# Editing a minibinder against a Vibrio MPN domain-containing protein

Target sequence: MSVLANYSNHSLFSVEEKDILNHAASILKSKLFVSEQTPLNSPELVKSFCQTSLASNESEVFGVIFLDSQHRVLRIKEMFNGTINAASVYPREVVKESLATNASAVIFYHNHPSGDATPSQADRRITRRLTDALALVDIRVLDHFVVSFEDVVSFAERGWI

Starting binder sequence: SPDAEFFLRLAERIRERRAQHPEAVDRVVRVLREMAAEIERAERTGETLSPEHMRRFLDLSREAIRELRALRAQ

Predicted structure:
Amino acid sequence: MSVLANYSNHSLFSVEEKDILNHAASILKSKLFVSEQTPLNSPELVKSFCQTSLASNESEVFGVIFLDSQHRVLRIKEMFNGTINAASVYPREVVKESLATNASAVIFYHNHPSGDATPSQADRRITRRLTDALALVDIRVLDHFVVSFEDVVSFAERGWI
Amino acid sequence: SPDAEFFLRLAERIRERRAQHPEAVDRVVRVLREMAAEIERAERTGETLSPEHMRRFLDLSREAIRELRALRAQ
């Protein structure tokens, strides 16, 4: 019980621990916006950013990385909060933001506060729904990362994208 | 560097507030000081951080969190 509680309970992060995570995420975000880097040169860095950015959240947060045709970062936005499913994730809002940024591609990421980064069937269904919506406007989904403090799971590495 | 100063000030605050566990505090302070040094080293090499510097910095961030949680549990 105590080991599981320590691993799975984000509410146990102190102010100092959250400050470290938030400041580290801010540094990475600032470097991604100046990036001559392509996603292919730093896929592990993108995973680490997604993980660090959401690790301290007590609820599920769904974020989107918007990319240009050269896969440079145009914007990173945490777009939805709460249990991630069809009732809490709105394709029209992702499409609107994609068009506003002139994105050619996107990467999704969201956290599991439980500490188990295994994607659910709901995660897979919403990813397909978003992918279909974005395909209608010629925007490609490159990956979806499910993150916890210790783990990251990639949909693309699983063959689901 | 403001980013490096953030971690140095945090290290000093922890050292001041947690004196009853000197070995555990020393481990946290060392990690935070290494984080500051990594930022300054990376900033000397240019406007961008290499993936290797960023990965090392993030690894240190995770280590700092684990050490802080261990210290808080005492």

The target is an MPN domain-containing protein from Vibrio, and the binder is a 74-residue miniprotein with three helices. The site centres on a target helix that presents nonpolar Ile20, Leu21, Ala24, Ile27 and Leu28 alongside polar Glu16, Glu17, Asp19 and His23. The target also contributes a helix carrying Leu45, Ser48 and Thr52, and loops carrying Phe13 and Phe149. The binder meets this surface mainly with helices 1 and 3.

All structures and binding effects here are computed, not measured. Each mutant is built on the template, meaning the best design so far. Residues belong to the binder unless identified as the target's.

## 1. D3M and F6R

I'd call D3M with F6R a heavy loser for predicted binding. In the template's helix 1, Asp3 hydrogen-bonds to target His23 and touches target Ile27, while Phe6 lies against target Asp19 and His23. The mutant cannot be placed reliably on the target. Losing a hydrogen bond and an aromatic surface together may be the cause, but this pair cannot separate the two.

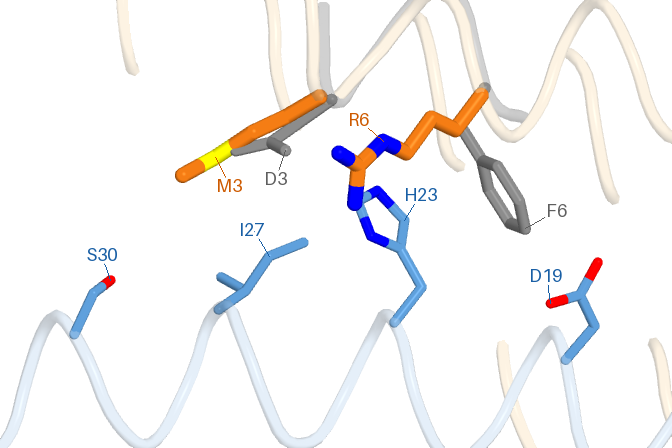
D3M and F6R near target Asp19, His23 and Ile27, with old side chains gray, new ones orange and target residues blue. These views use one predicted model apiece and draw its polar contacts as dashes; the description keeps to bonds found in a majority of the models.

## 2. L10M

With L10M, predicted binding improves over the template. Leu10 in helix 1 rests on target Ile20, and so does methionine, so the contacts alone do not explain the gain. Perhaps the flexible, unbranched side chain fits that surface more comfortably. L10M is carried forward.

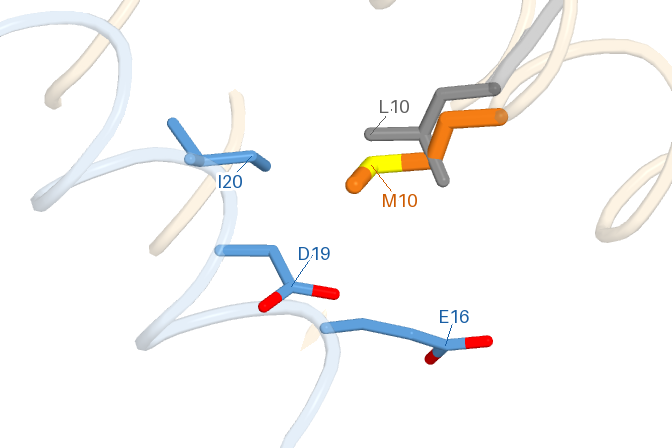
L10M beside target Glu16, Asp19 and Ile20.

## 3. A70P

If the template takes A70P, it is expected to bind far less strongly. Neither residue at this helix 3 position makes a lasting target contact, yet the binder shifts: Arg69 loses its salt bridge to target Glu17 and meets target Phe149. Proline lacks the backbone NH needed for helical hydrogen bonding, so it probably distorts the helix that positions its neighbours.

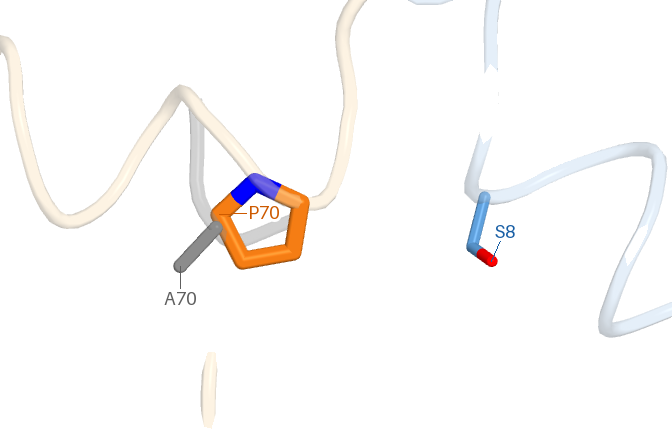
A70P with target Ser8, the old binder overlaid on the new pose.

## 4. D3L

In this binder, D3L sharply reduces predicted binding. Leucine might suit target Ile27, but it cannot replace the hydrogen bond from Asp3 to target His23, and no dependable binding arrangement emerges. Both mutants with a nonpolar residue here fare badly, suggesting that the polar interaction helps seat the start of helix 1.

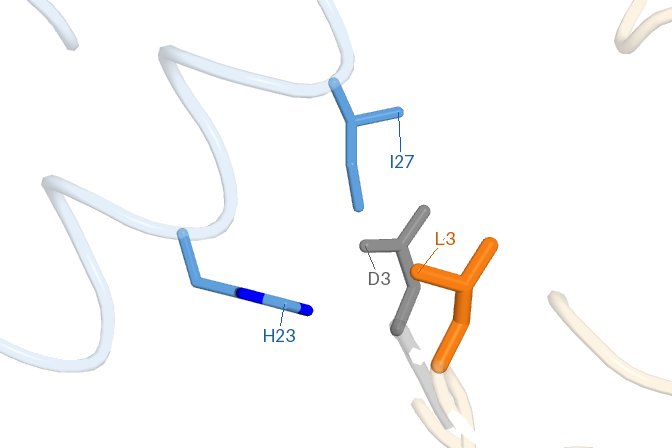
D3L beside target His23 and Ile27.

## 5. I14G

For I14G, the model expects binding to fall steeply. Ile14 only grazes target Glu16, but the glycine mutant has no well-defined placement. So slight a contact hardly explains the loss. More likely, glycine loosens helix 1 and removes bulk that supports the binder's own fold.

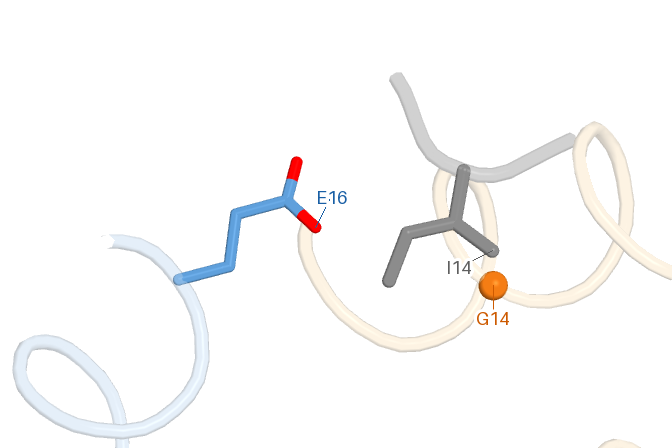
I14G beside target Glu16.

## 6. L32F and A64K

The mutant with L32F and A64K shows a large loss of predicted affinity. Leu32 in helix 2 sits against target Ile20, which Ala64 in helix 3 just brushes. Both replacements are larger, and lysine brings charge toward a nonpolar residue. Crowding is plausible, but the mutant's complex is too uncertain to inspect, and neither edit can be singled out.

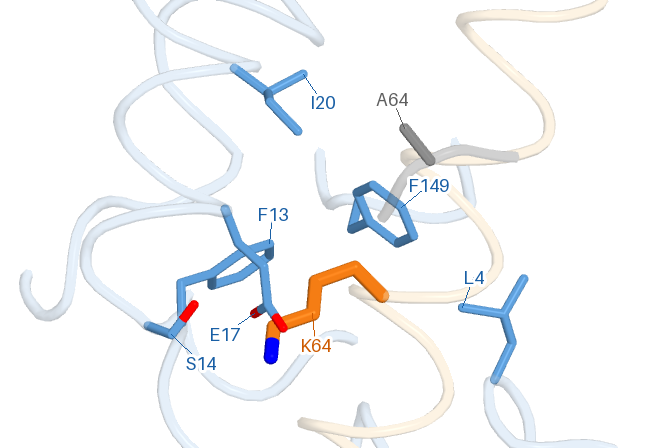
A64K overlaid on the earlier design's pose, near target Phe13, Glu17, Ile20 and Phe149.

## 7. A64E

I'd call A64E a major loser for modelled binding. Alanine's light touch on target Ile20 gives way to a complex with no trustworthy geometry. This time position 64 changes alone. With the lysine mutant in mind, I infer that this spot has little room for a long, charged side chain.

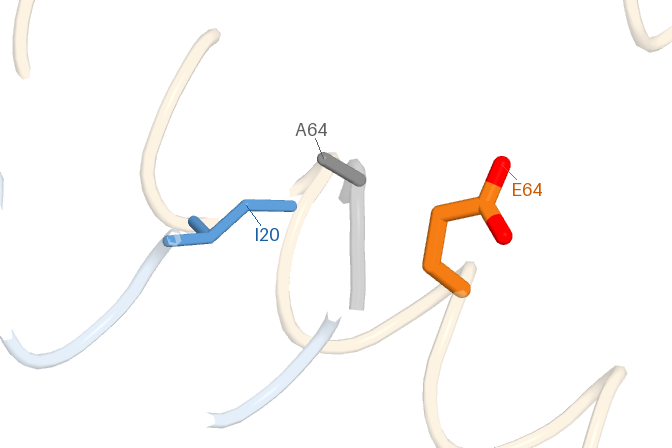
A64E overlaid on the earlier design's pose, beside target Ile20.

## 8. F57N

With F57N, predicted binding deteriorates severely versus the template. Phe57 in helix 3 covers target Ala24 and Ile27, a natural match between an aromatic ring and a hydrophobic patch. The mutant finds no convincing position on the target, probably because small, polar asparagine cannot cover that patch.

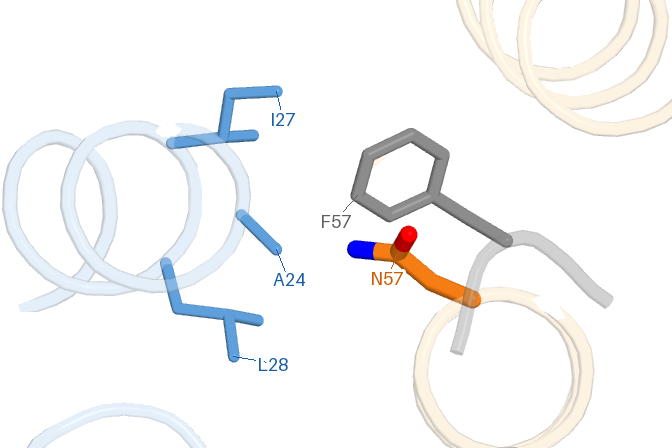
F57N facing target Ala24, Ile27 and Leu28.

## 9. A70E

If the template takes A70E, it is predicted to bind about as strongly. Glutamate, like alanine, has no persistent partner on the target. This tolerance supports the idea that proline's penalty here comes from the backbone. The template keeps Ala70.

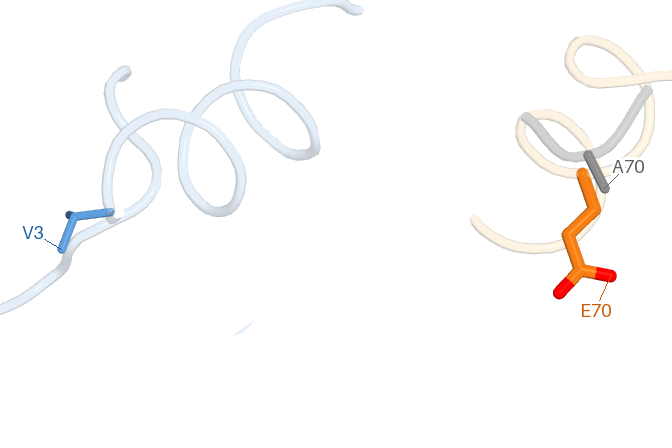
A70E shown with target Val3.

## 10. F6K

In this binder, F6K reduces computed binding. Phe6 lies across target Asp19 and His23, whereas lysine forms a salt bridge with the former and still touches the latter. Met10 also gains contact with target Asp19, and Ile39 with target Ile27. Added contacts need not help: a salt bridge competes with water and may not repay the loss of a broad aromatic face.

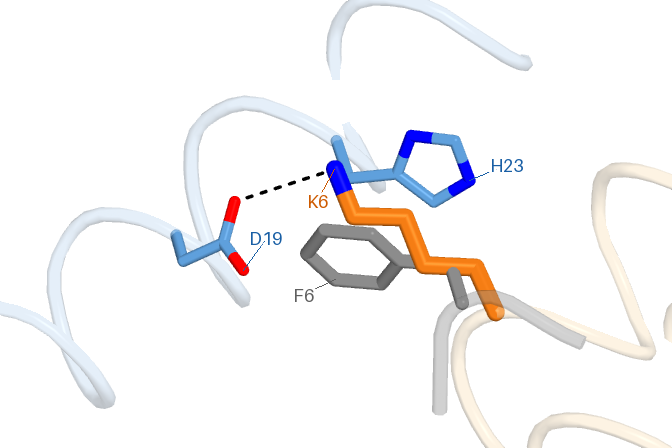
F6K beside target Asp19 and His23.

## 11. R69E

For R69E, the model expects binding to fall. Arg69, late in helix 3, forms a salt bridge with target Glu17. Glutamate touches target Phe13 and makes a backbone hydrogen bond to target Glu17, but it also brings two negative charges close together. That repulsion is the likely cost.

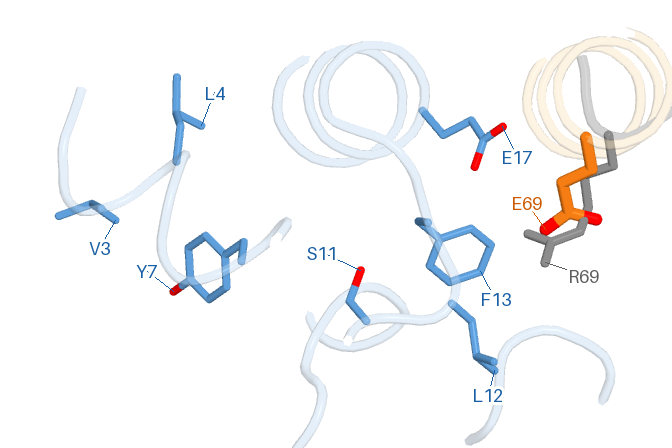
R69E near target Leu12, Phe13 and Glu17.

## 12. R62S

The R62S mutant shows a loss of predicted affinity. From helix 3, Arg62 hydrogen-bonds to the backbone of target Phe149 and forms a salt bridge with target Glu150. Serine keeps no regular contact, presumably because it is uncharged and too short to span the gap.

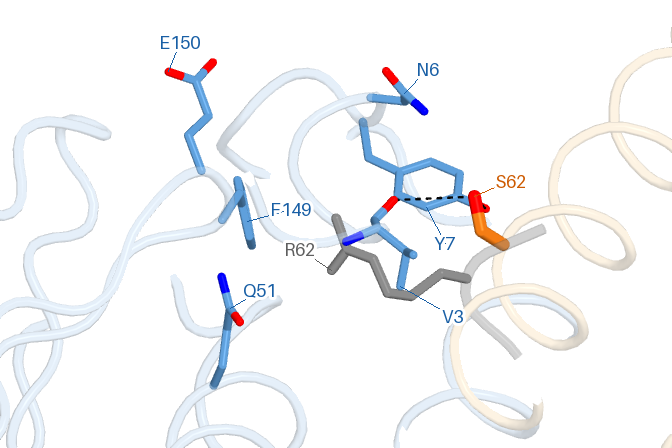
R62S near target Gln51, Phe149 and Glu150.

## 13. R62V and A70L

I'd call R62V with A70L a big loser for predicted binding. Val62 touches target Phe149 but gives up arginine's hydrogen bond there and its salt bridge to target Glu150. Leu70, like alanine, has no consistent target contact. The missing polar interactions probably contribute, though the contacts do not explain why the loss exceeds that of R62S, and either edit could be responsible.

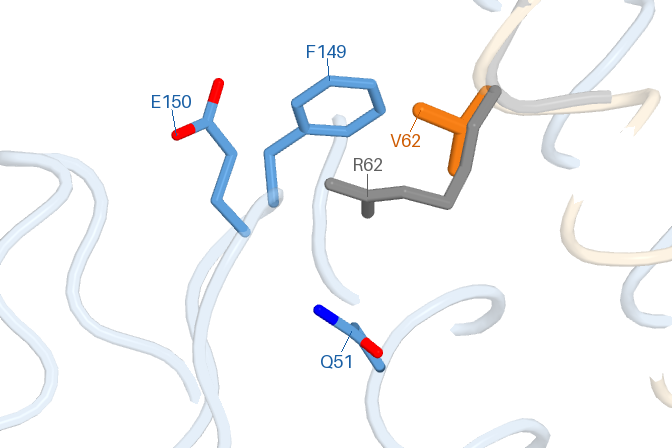
R62V near target Gln51, Phe149 and Glu150.

## 14. R18Y and S61T

With R18Y and S61T, predicted binding improves over the template. Ser61 in helix 3 only skims target Ile20 and Ala24, while threonine settles against target Leu21 and Ala24. Loop position 18 has no stable target contact before or after. Elsewhere, Arg13 gains a salt bridge to target Glu16, and Phe7 loses contact with target Ile20.

Threonine's extra methyl group may fill a small nonpolar gap, but neither edit is tested alone. Both are carried forward.

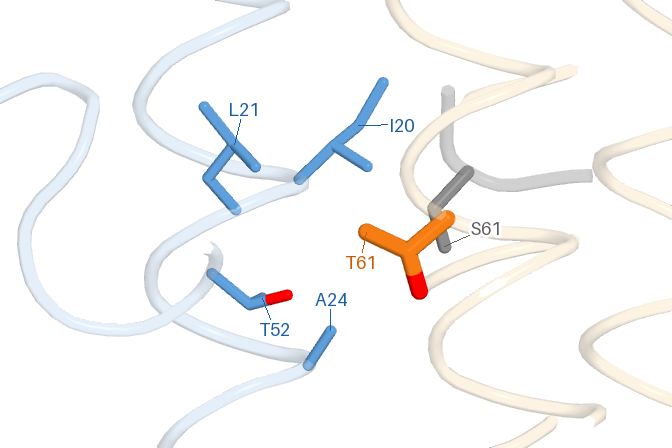
S61T among target Ile20, Leu21, Ala24 and Thr52.

## 15. M54T

If the template takes M54T, it is expected to bind more strongly. Met54, early in helix 3, touches target Leu32 and Leu45, and threonine keeps only the latter. Meanwhile, Arg17 comes to rest on target Glu16, and Thr48 gains a backbone hydrogen bond to target Lys31. The shorter side chain may let the neighbouring binder loop approach the target. M54T joins the template.

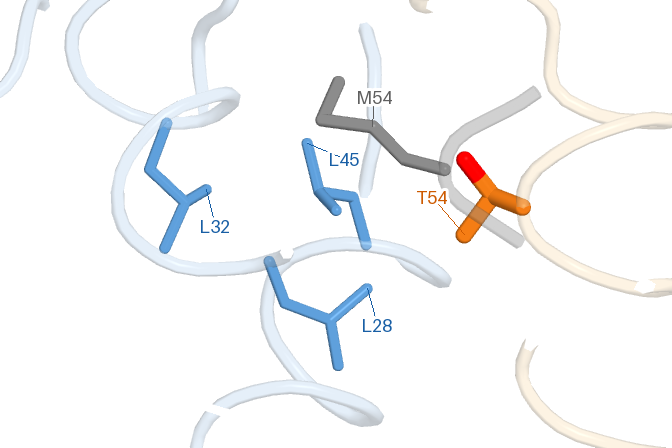
M54T near target Leu28, Leu32 and Leu45.

## 16. R69N

In this binder, R69N leaves predicted binding essentially unaltered. Here Arg69 hydrogen-bonds to the backbone of target Leu12 and forms a salt bridge with target Glu17. Asparagine has just a backbone hydrogen bond to that glutamate, and Phe6 loses contact with target Ile20. The salt bridge thus seems dispensable, which points again to repulsion in R69E. Arg69 stays.

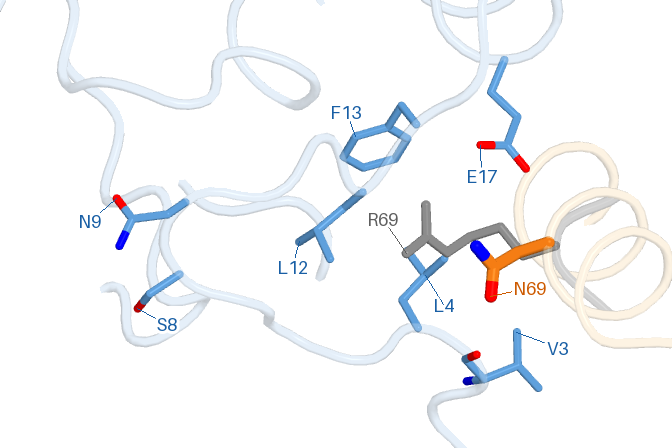
R69N near target Leu12, Phe13 and Glu17.

## 17. L49N and L58V

For L49N with L58V, the model expects binding to rise. In the loop before helix 3, Leu49 touches target Lys31, Val34 and Gln37, while asparagine keeps only the valine. On helix 3, Leu58 touches target Ser48, whereas Val58 meets target Glu44, Leu45 and Ser48.

The changes spread. Thr54 gains a hydrogen bond to target Gln37, Phe7 reaches target Ala24, and Ile14 trades target Glu16 for target Ile20. Arg13 loses its salt bridges to target Glu16 and Asp19. This suggests a snugger overall fit, for which neither edit can claim sole credit. Both are carried forward.

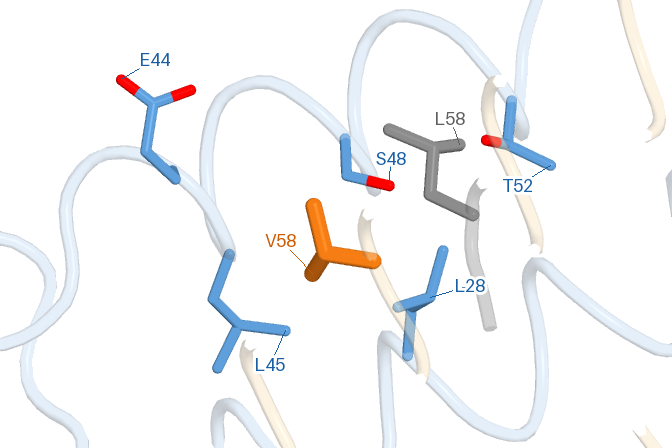
L58V facing target Glu44, Leu45 and Ser48.

## 18. R69M

The R69M mutant is roughly at parity in predicted affinity. Methionine preserves arginine's contacts with target Phe13 and Phe149 but drops the hydrogen bond to the backbone of target Leu12, which Arg72 now supplies. Thr54 gains contact with target Lys31, and Leu68 loses target Ile20. A long, uncharged side chain apparently serves about as well beside these rings. The template retains Arg69.

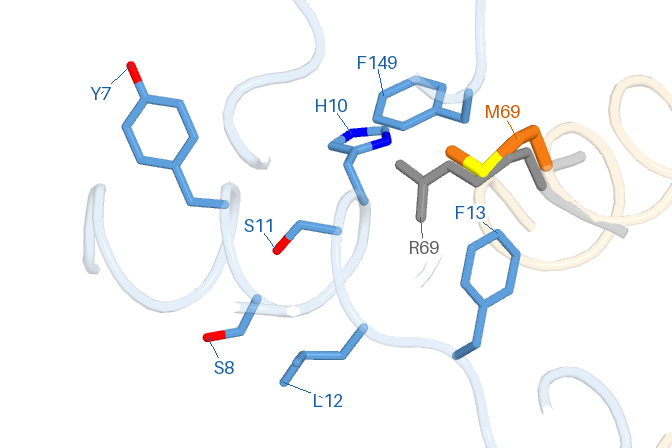
R69M near target Leu12, Phe13 and Phe149.

## 19. V58I

I'd call V58I neutral for predicted binding. Both side chains lie against target Glu44, Leu45 and Ser48. Both also branch at the beta carbon, and isoleucine's additional carbon seems to fit without adding anything useful. Val58 stays.

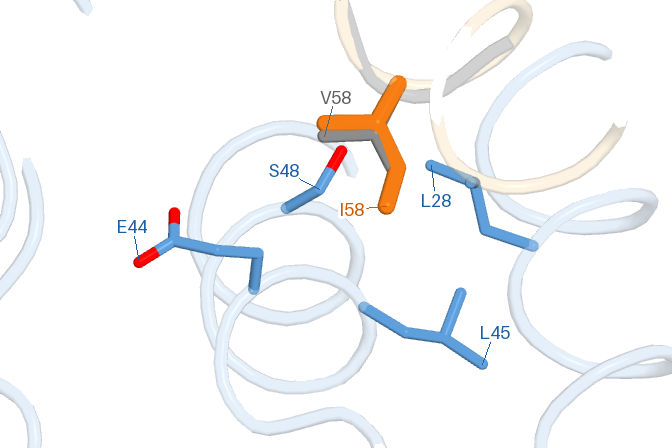
V58I facing target Glu44, Leu45 and Ser48.

## What this target wants from a binder

The best design is mutant 17, which carries L10M, R18Y, L49N, M54T, L58V and S61T. It is predicted to bind far better than the starting binder, and its interface is modelled with confidence.

Final binder sequence: SPDAEFFLRMAERIRERYAQHPEAVDRVVRVLREMAAEIERAERTGETNSPEHTRRFVDLTREAIRELRALRAQ

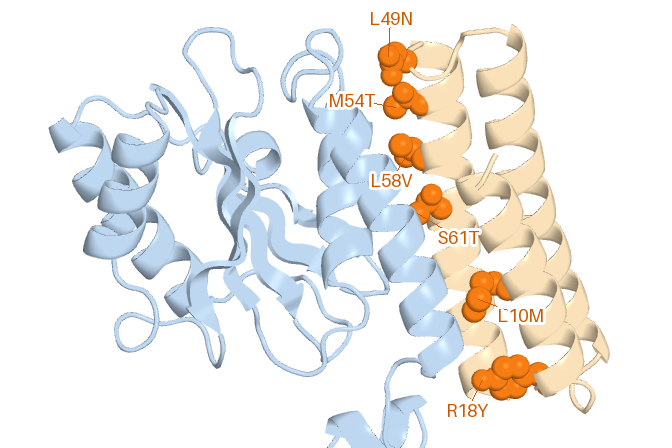
The final complex, with the target pale blue, the binder pale orange and side chains that differ from the start as orange spheres.

The predictions favor nonpolar cover for the target helix running through Ile20, Ala24 and Ile27. Phe7, Met10, Ile14, Leu32, Phe57 and Leu68 supply it. Around target His23, they favor a hydrogen-bonding aspartate at binder position 3 and an aromatic ring at 6.

Along helix 3, they favor compact, beta-branched residues facing the target's Glu44 to Thr52 stretch: threonine at 54 and 61, and valine or isoleucine at 58. The gains at 58 and 61 come only in combination with Asn49 and Tyr18, respectively, and Tyr18 hydrogen-bonds to target Ser14 in the final complex. Position 62 suits a long, positive arginine, which ends up paired with target Glu44. Position 69 is more permissive, accepting arginine, asparagine or methionine.

The predictions argue against negative charge at 69, long charged side chains at 64, a small polar residue at 57, and helix breakers such as glycine at 14 or proline at 70, even where the original residue makes little contact with the target.